# Side-chain substitutions in a minibinder against a 2TM domain-containing protein

The target is a 2TM domain-containing protein from a Saprospiraceae bacterium.

Target sequence, possibly one domain of the protein: MNDSDKRFKERWDSIRNGGRIRYALVHGAGFGFAVFVIINLWYLNDKSFSEVYLNQRAFEQMLTMVFAGILGYGTIKWWMNEKIYRKIENNENKKP

The site is mostly helical and combines a hydrophobic surface with lysine- and arginine-rich stretches near the target's ends. The binder has 63 residues and meets it with two helices, their connecting loop and its N-terminus.

Starting binder sequence: FKLSPEERRATAEAARDIYNYLIDALNSDEPFGSPGQPTPDEQEGLRDELIALIIILVADAAN

Computed backbone of the complex, before any changes:
């Protein structure tokens, strides 16, 4: 096992111990919020900060994107990280 | 915010392409980091990009 694979296993092990829901709520929500912020940035070219971010439509969009981030990290990203973990272990064990 | 039909299709196709690339890497018997195989770090970036595209598509559909 090379250093890159070992580092991934140790990091993912640590995250797994915190639980799937904690991962989704911390990293997923943060990522969803970042995407919300970035995708609306260019409306500031034409509008004030309040018009872009401090209104009911922006709030609903933020909630939708944060929620989608939680689900995406809690399902797709969690599942793919588990598959990577298994592939690293299988490569070490040539006789599974 | 709103995606045109063209932008929505392009976003969905990009997500599909990233997904297929990641699945091919996971199904390969070659070690991560080999020629043509992404490292775990490269795969993490691609997973984040995939999730971002999905978030955008969901927000567009909900809008």
């Amino acid at each position: 096992m090379n250093d890159s694979d070992k580092r991934f296993k140790e990091r993912w092990d640590s995250i797994r111990n915190g639980g799937r829901i904690r991962y989704a709520l911390v990293h997923g929500a943060g990522f969803g919020f970042a995407v919300f912020v970035i995708i609306n940035l260019w409306y500031l070219n034409d509008k004030s900060f309040s018009e872009v971010y401090l209104n009911q439509r922006a709030f609903e969009q933020m909630l939708t994107m944060v929620f989608a981030g939680i689900l995406g990290y809690g399902t797709i990203k969690w599942w793919m990280n588990e598959k990577i973990y298994r592939k690293i272990e299988n490569n070490e064990n040539k006789k599974p | 915010f709103k995606l045109s039909p063209e932008e929505r299709r392009a976003t969905a196709e990009a997500a599909r392409d990233i997904y297929n690339y990641l699945i091919d890497a996971l199904n390969s018997d070659e070690p991560f980091g080999s020629p043509g195989q992404p490292t775990p770090d490269e795969q993490e970036g691609l997973r984040d990009e995939l999730i971002a595209l999905i978030i955008i598509l969901v927000a567009d559909a909900a809008n």

All structures, and all judgments of whether binding rises, falls or holds, come from computation rather than measurement. Each variant is built on the running best and compared with it, beginning with the starting design. Substitutions always refer to the binder.

## Pro40→Ala/Arg47→Ile

In the binder's second helix, Pro40 rests against target Phe8, while Arg47 lies along target Lys77 and Met80 and hydrogen-bonds to Asn81. Predicted binding is improved, and this variant becomes the running best.

Ala40 keeps the Phe8 contact and adds a backbone hydrogen bond to target Ser4. Ile47 retains Lys77 and Met80 but loses Asn81. Replacing proline frees a backbone amide, and isoleucine removes a positive charge beside a lysine. Either could help, but their effects are not separated.

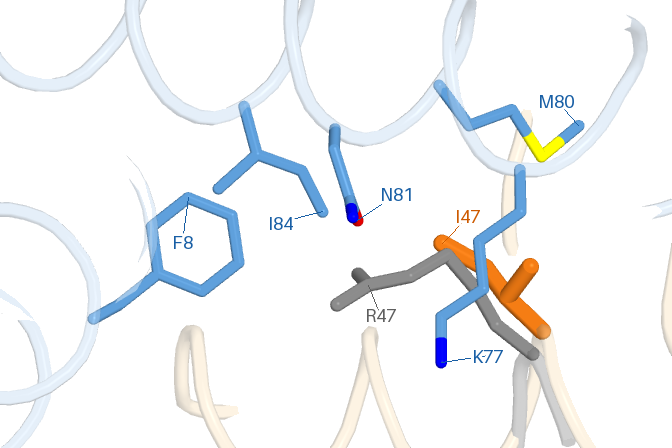
Arg47→Ile near target Lys77, Met80 and Asn81, with the old side chain in gray, the new one in orange and target residues in blue. Only one of the repeated predictions is pictured each time, with dashes for its possible hydrogen bonds; only those that persist from model to model count as bonds in the text.

## Ser28→Ala/Glu30→His

Both loop residues form backbone hydrogen bonds to target Lys87. The pair leaves predicted binding essentially unchanged and is not kept. Both bonds persist, as expected of interactions that need no particular side chain.

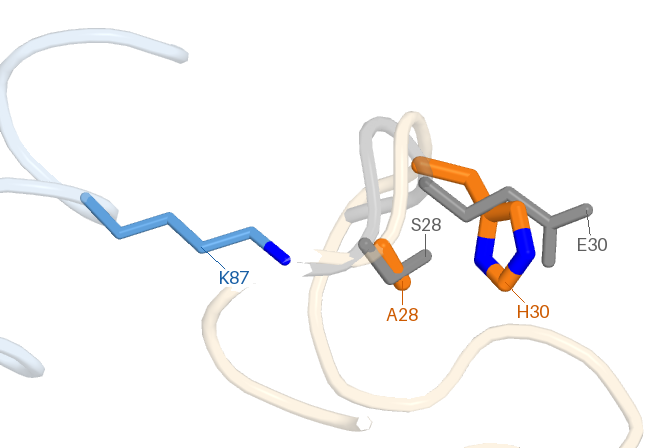
Ser28→Ala and Glu30→His with target Lys87.

## Ala40→Asn

Ala40 touches target Phe8 and bonds to Ser4 through the backbone. Computed binding goes down, so alanine stays.

Asn40 hydrogen-bonds to target Ser4 and Asp5 but leaves Phe8. Binder Phe32, Thr39 and Asp41 also lose interactions with target Asn2 or Ser4. The new polar bonds apparently do not repay this disturbance.

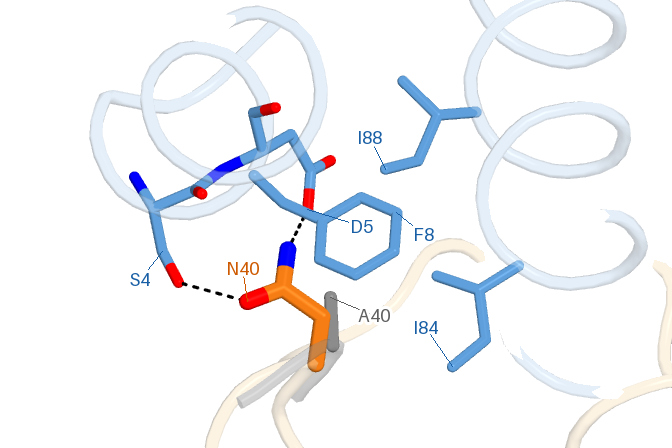
Ala40→Asn near target Ser4, Asp5 and Phe8.

## Glu30→Lys/Ile51→Ala

Glu30 makes its backbone bond to target Lys87, while Ile51, in the second helix, nestles among target Phe31, Gly72, Tyr73, Ile76 and Lys77. The predicted effect is negative, and the variant is discarded.

Lys30 preserves the bond, but Ala51 reaches only Phe31, and binder Tyr19 loses target Met80. An underfilled hydrophobic pocket is the likely cause, although a cost from the charge reversal cannot be excluded.

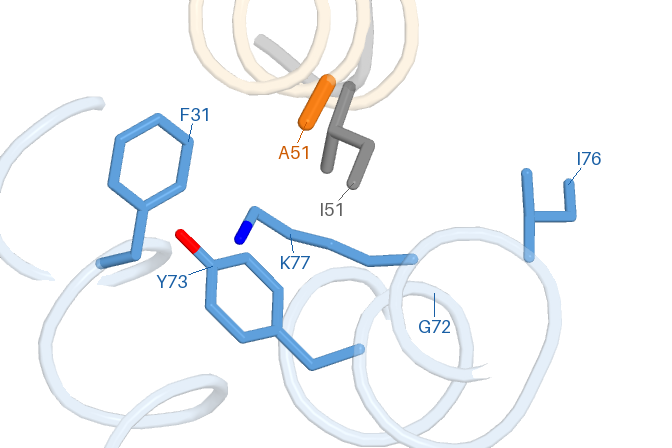
Ile51→Ala with target Phe31, Gly72, Tyr73, Ile76 and Lys77.

## Ile23→Thr/Ala25→Arg

In the first helix, Ile23 grazes target Met80 and Ala25 forms a backbone hydrogen bond to target Lys87. Computed binding holds about level, and the running best stands. Thr23 is equally peripheral and Arg25 keeps the bond, suggesting that neither side chain contributes much.

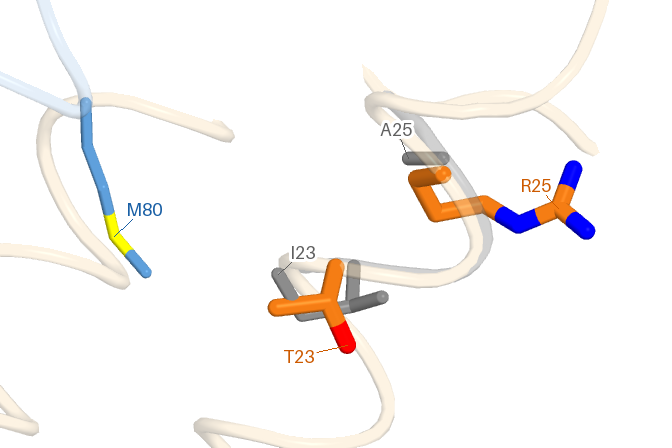
Ile23→Thr and Ala25→Arg with target Met80.

## Pro31→Thr/Ile47→Val

Pro31, in the loop, brushes target Asn91, and Ile47 contacts target Lys77 and Met80. The predicted effect is neutral, so neither substitution is retained. Thr31 sits more firmly against Asn91, and Val47 keeps isoleucine's partners. A shorter branched side chain seems adequate at position 47.

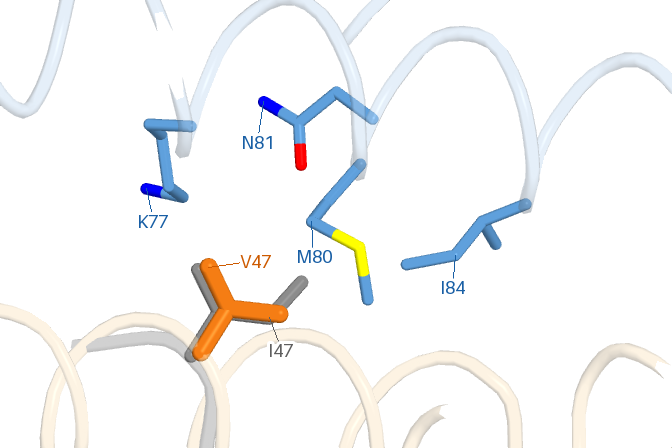
Ile47→Val near target Lys77 and Met80.

## Ala25→Val/Glu44→Met

Ala25 bonds through the backbone to target Lys87. Glu44, in the second helix, touches target Phe8 and forms salt bridges with Arg11 and Lys77. Predicted binding is about the same, and the variant is set aside.

Val25 keeps its bond and Met44 still touches Phe8, but Glu44's salt bridges vanish, as does the one between binder Asp41 and target Arg11. These charge pairs may gain little over contact with water.

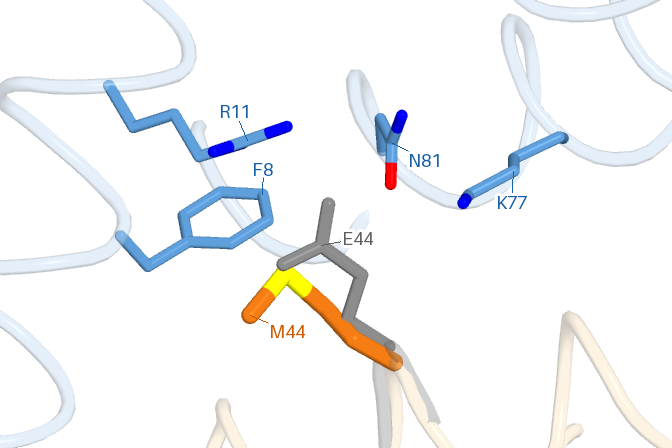
Glu44→Met near target Phe8, Arg11 and Lys77.

## Glu30→Gln

This substitution neutralizes a loop residue with a backbone bond to target Lys87. Computed binding scarcely moves, and glutamate remains. The bond survives, indicating that negative charge is dispensable here.

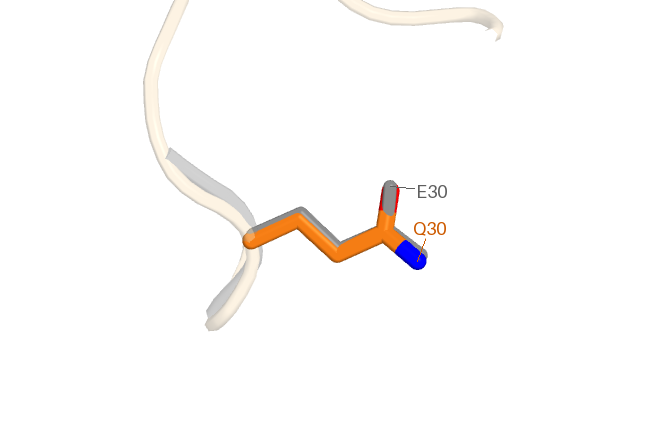
Glu30→Gln, with no target residue close enough to be drawn.

## Ile23→Trp

Ile23 has only a glancing contact with target Met80. With tryptophan, predicted binding is effectively unchanged, and the variant is not adopted. Trp23 merely skims target Trp79, so the extra bulk apparently finds no pocket to fill.

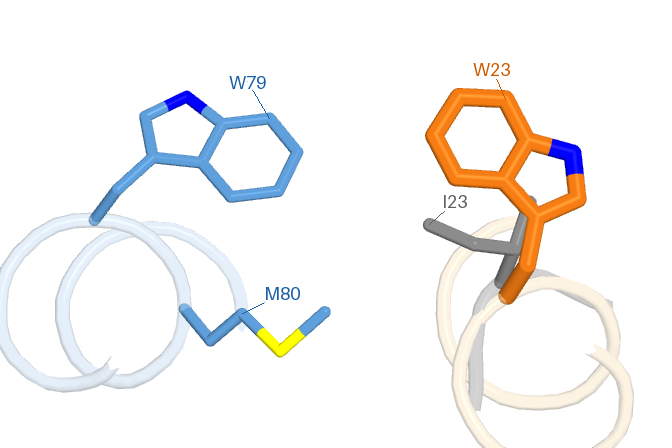
Ile23→Trp near target Trp79 and Met80.

## Leu26→Arg

Leu26, in the first helix, lies against target Lys83 and Ile84. The substitution is computed to be unfavorable and is dropped. Arg26 still touches Lys83 but brings a positive charge close to it and loses Ile84. Repulsion and lost hydrophobic contact probably both contribute.

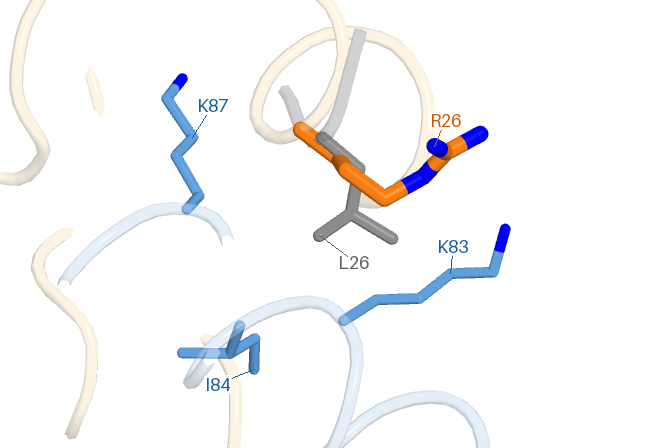
Leu26→Arg near target Lys83, Ile84 and Lys87.

## Leu26→Phe/Leu50→Val

Leu26 contacts target Lys83 and Ile84, whereas Leu50, in the second helix, just reaches target Ile76. Predicted binding is reduced, and both leucines stay.

Phe26 keeps leucine's partners and adds target Met80, while Val50 has no lasting contact with the target. The ring may fit poorly, or valine may weaken the helix or its packing; the contacts do not settle which.

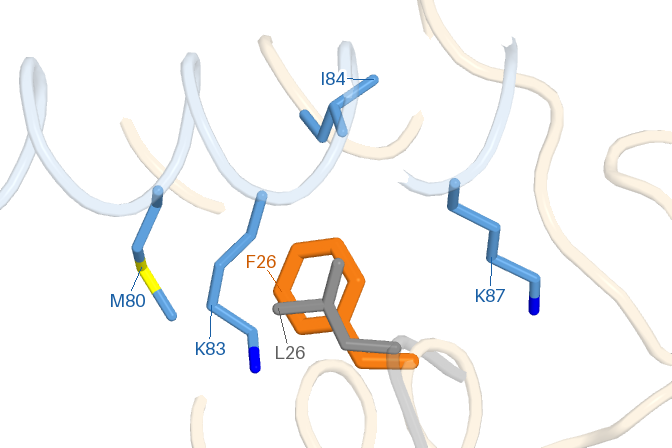
Leu26→Phe near target Met80, Lys83 and Ile84.

## Ala40→Gln/Ile55→Trp

Ala40 adjoins target Ser4 and Phe8. Further along the same helix, Ile55 sits against target Phe31, Met65, Ala68 and Gly69. Computed binding goes down sharply, and the variant is rejected.

Gln40 keeps Phe8 and bonds to Ser4 through its side chain instead of the backbone. Trp55 adds target Val35 and Gly72, while binder Phe1 loses interactions with target Asn40, Tyr43 and Gln61. Tryptophan may be too large for this shallow surface and shift the helix, although glutamine could share responsibility.

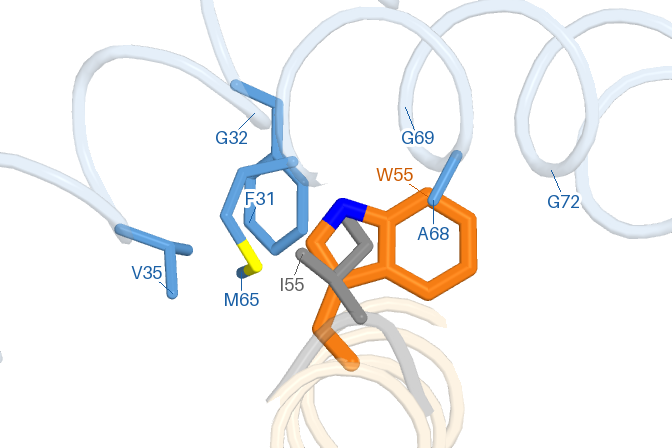
Ile55→Trp with target Phe31, Val35, Met65, Ala68, Gly69 and Gly72.

## Asp41→His

Asp41, early in the second helix, touches and hydrogen-bonds to target Ser4 and forms salt bridges with Arg7 and Arg11. There is little change in predicted binding, and the running best is retained.

His41 keeps only the backbone bond to Ser4, and binder Thr39 loses its contact with that serine. As at position 44, the salt bridges appear to add little.

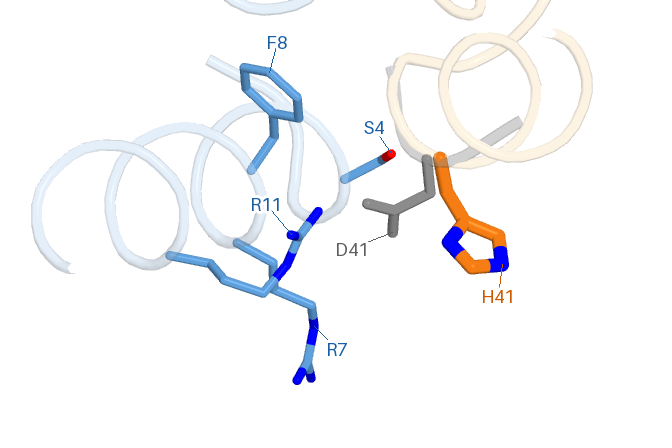
Asp41→His near target Ser4, Arg7 and Arg11.

## Ile18→Thr/Pro31→Glu

Ile18, in the first helix, has no persistent contact with the target, and Pro31 lightly touches target Asn91. The predicted effect is positive, making this the new running best.

Thr18 also stays clear of the target, whereas Glu31 rests against Asn91 and forms a salt bridge with target Lys95. The earlier Thr31 variant reached Asn91 without a predicted gain, so the charge is a plausible explanation. An indirect contribution from Thr18 remains possible.

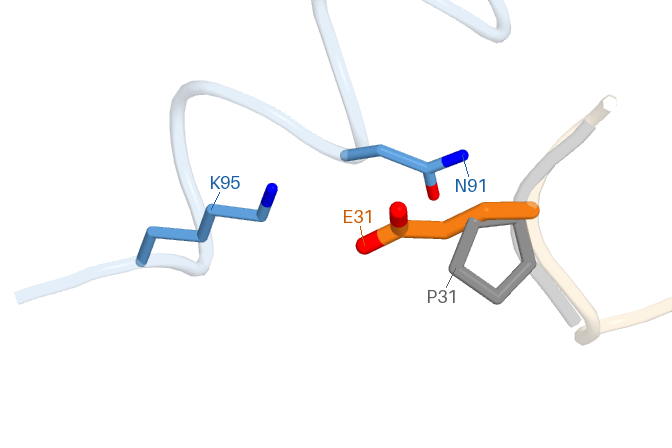
Pro31→Glu with target Asn91 and Lys95.

## Phe1→Met

The N-terminal Phe1 contacts target Ile39, Asn40, Tyr43, Gln61 and Met65, with backbone hydrogen bonds to Asn40, Arg57 and Gln61. Predicted binding is greatly improved, and methionine is carried forward.

Met1 touches only Ile39. Binder Ile55 gains target Val35 as Ile56 loses it, and binder Val58 gains target Ala68. A slimmer, flexible side chain may let the second helix settle better, but the contacts alone do not explain so large a gain.

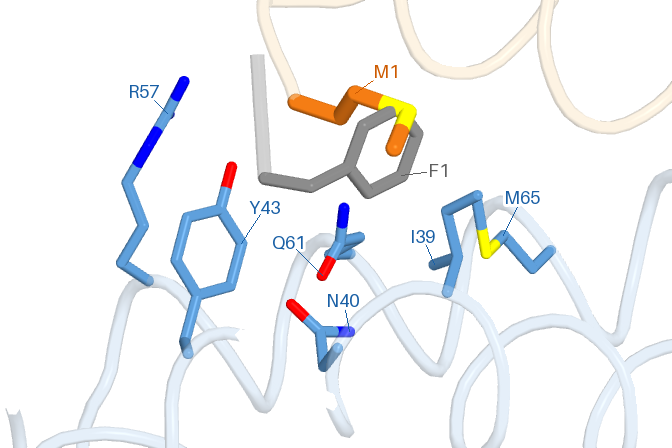
Phe1→Met near target Ile39, Asn40, Tyr43, Arg57, Gln61 and Met65.

## Ala52→Gly

Ala52, in the second helix, lies against target Phe31. Computed binding stays roughly where it was, and alanine is kept. Gly52 makes only faint contact with target Phe31 and Val35, suggesting that the methyl group contributes little.

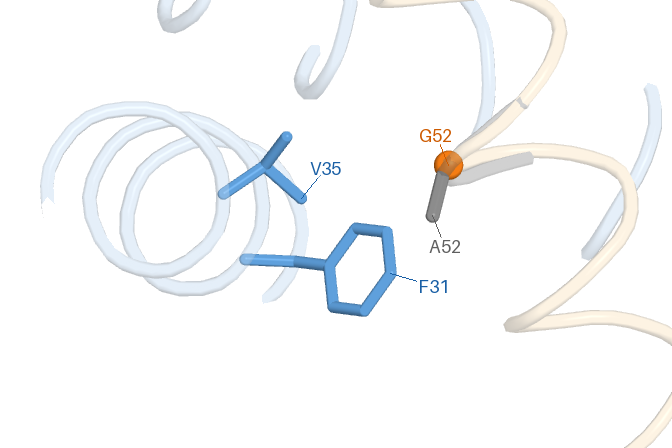
Ala52→Gly with target Phe31 and Val35.

## The resulting design

The best design overall carries Phe1→Met/Ile18→Thr/Pro31→Glu/Pro40→Ala/Arg47→Ile. Its predicted binding is much better than that of the starting design, and its interface is modelled with confidence.

Final binder sequence: MKLSPEERRATAEAARDTYNYLIDALNSDEEFGSPGQPTADEQEGLIDELIALIIILVADAAN

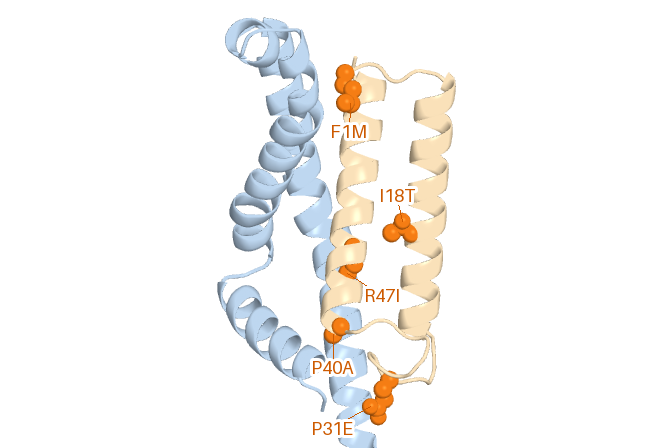
The whole final complex, with the target in pale blue, the binder in pale orange and side chains that differ from the start as orange spheres.

## What the predictions favor at this site

The predictions favor aliphatic side chains along the binder's second helix. Ile51 and Ile55 cover the target surface around Phe31 and from Met65 to Lys77, and variants containing Ala51 or Trp55 fare worse, though each carries another substitution. Isoleucine or valine suits position 47, beside target Lys77 and Met80. Binder Asp48 bonds to target Tyr73 and Lys77, and binder Tyr19, Leu22 and Phe32 cover target Met80, Ile84 and Ile88, but these positions are untested.

Leucine is preferred at position 26, where positive charge beside target Lys83 is best avoided and phenylalanine shows no benefit. Alanine is favored over asparagine at position 40, and methionine strongly over phenylalanine at position 1. Glutamate at position 31, together with Thr18, is also favorable, although its salt bridge to target Lys95 is absent from the final model.

Positions 25, 28 and 30 hold target Lys87 through the backbone and tolerate other side chains. Positions 23 and 52 are also permissive, and the salt bridges from positions 41 and 44 appear dispensable. Overall, the predictions favor side chains that fit the hydrophobic surface over those that simply add bulk or contacts.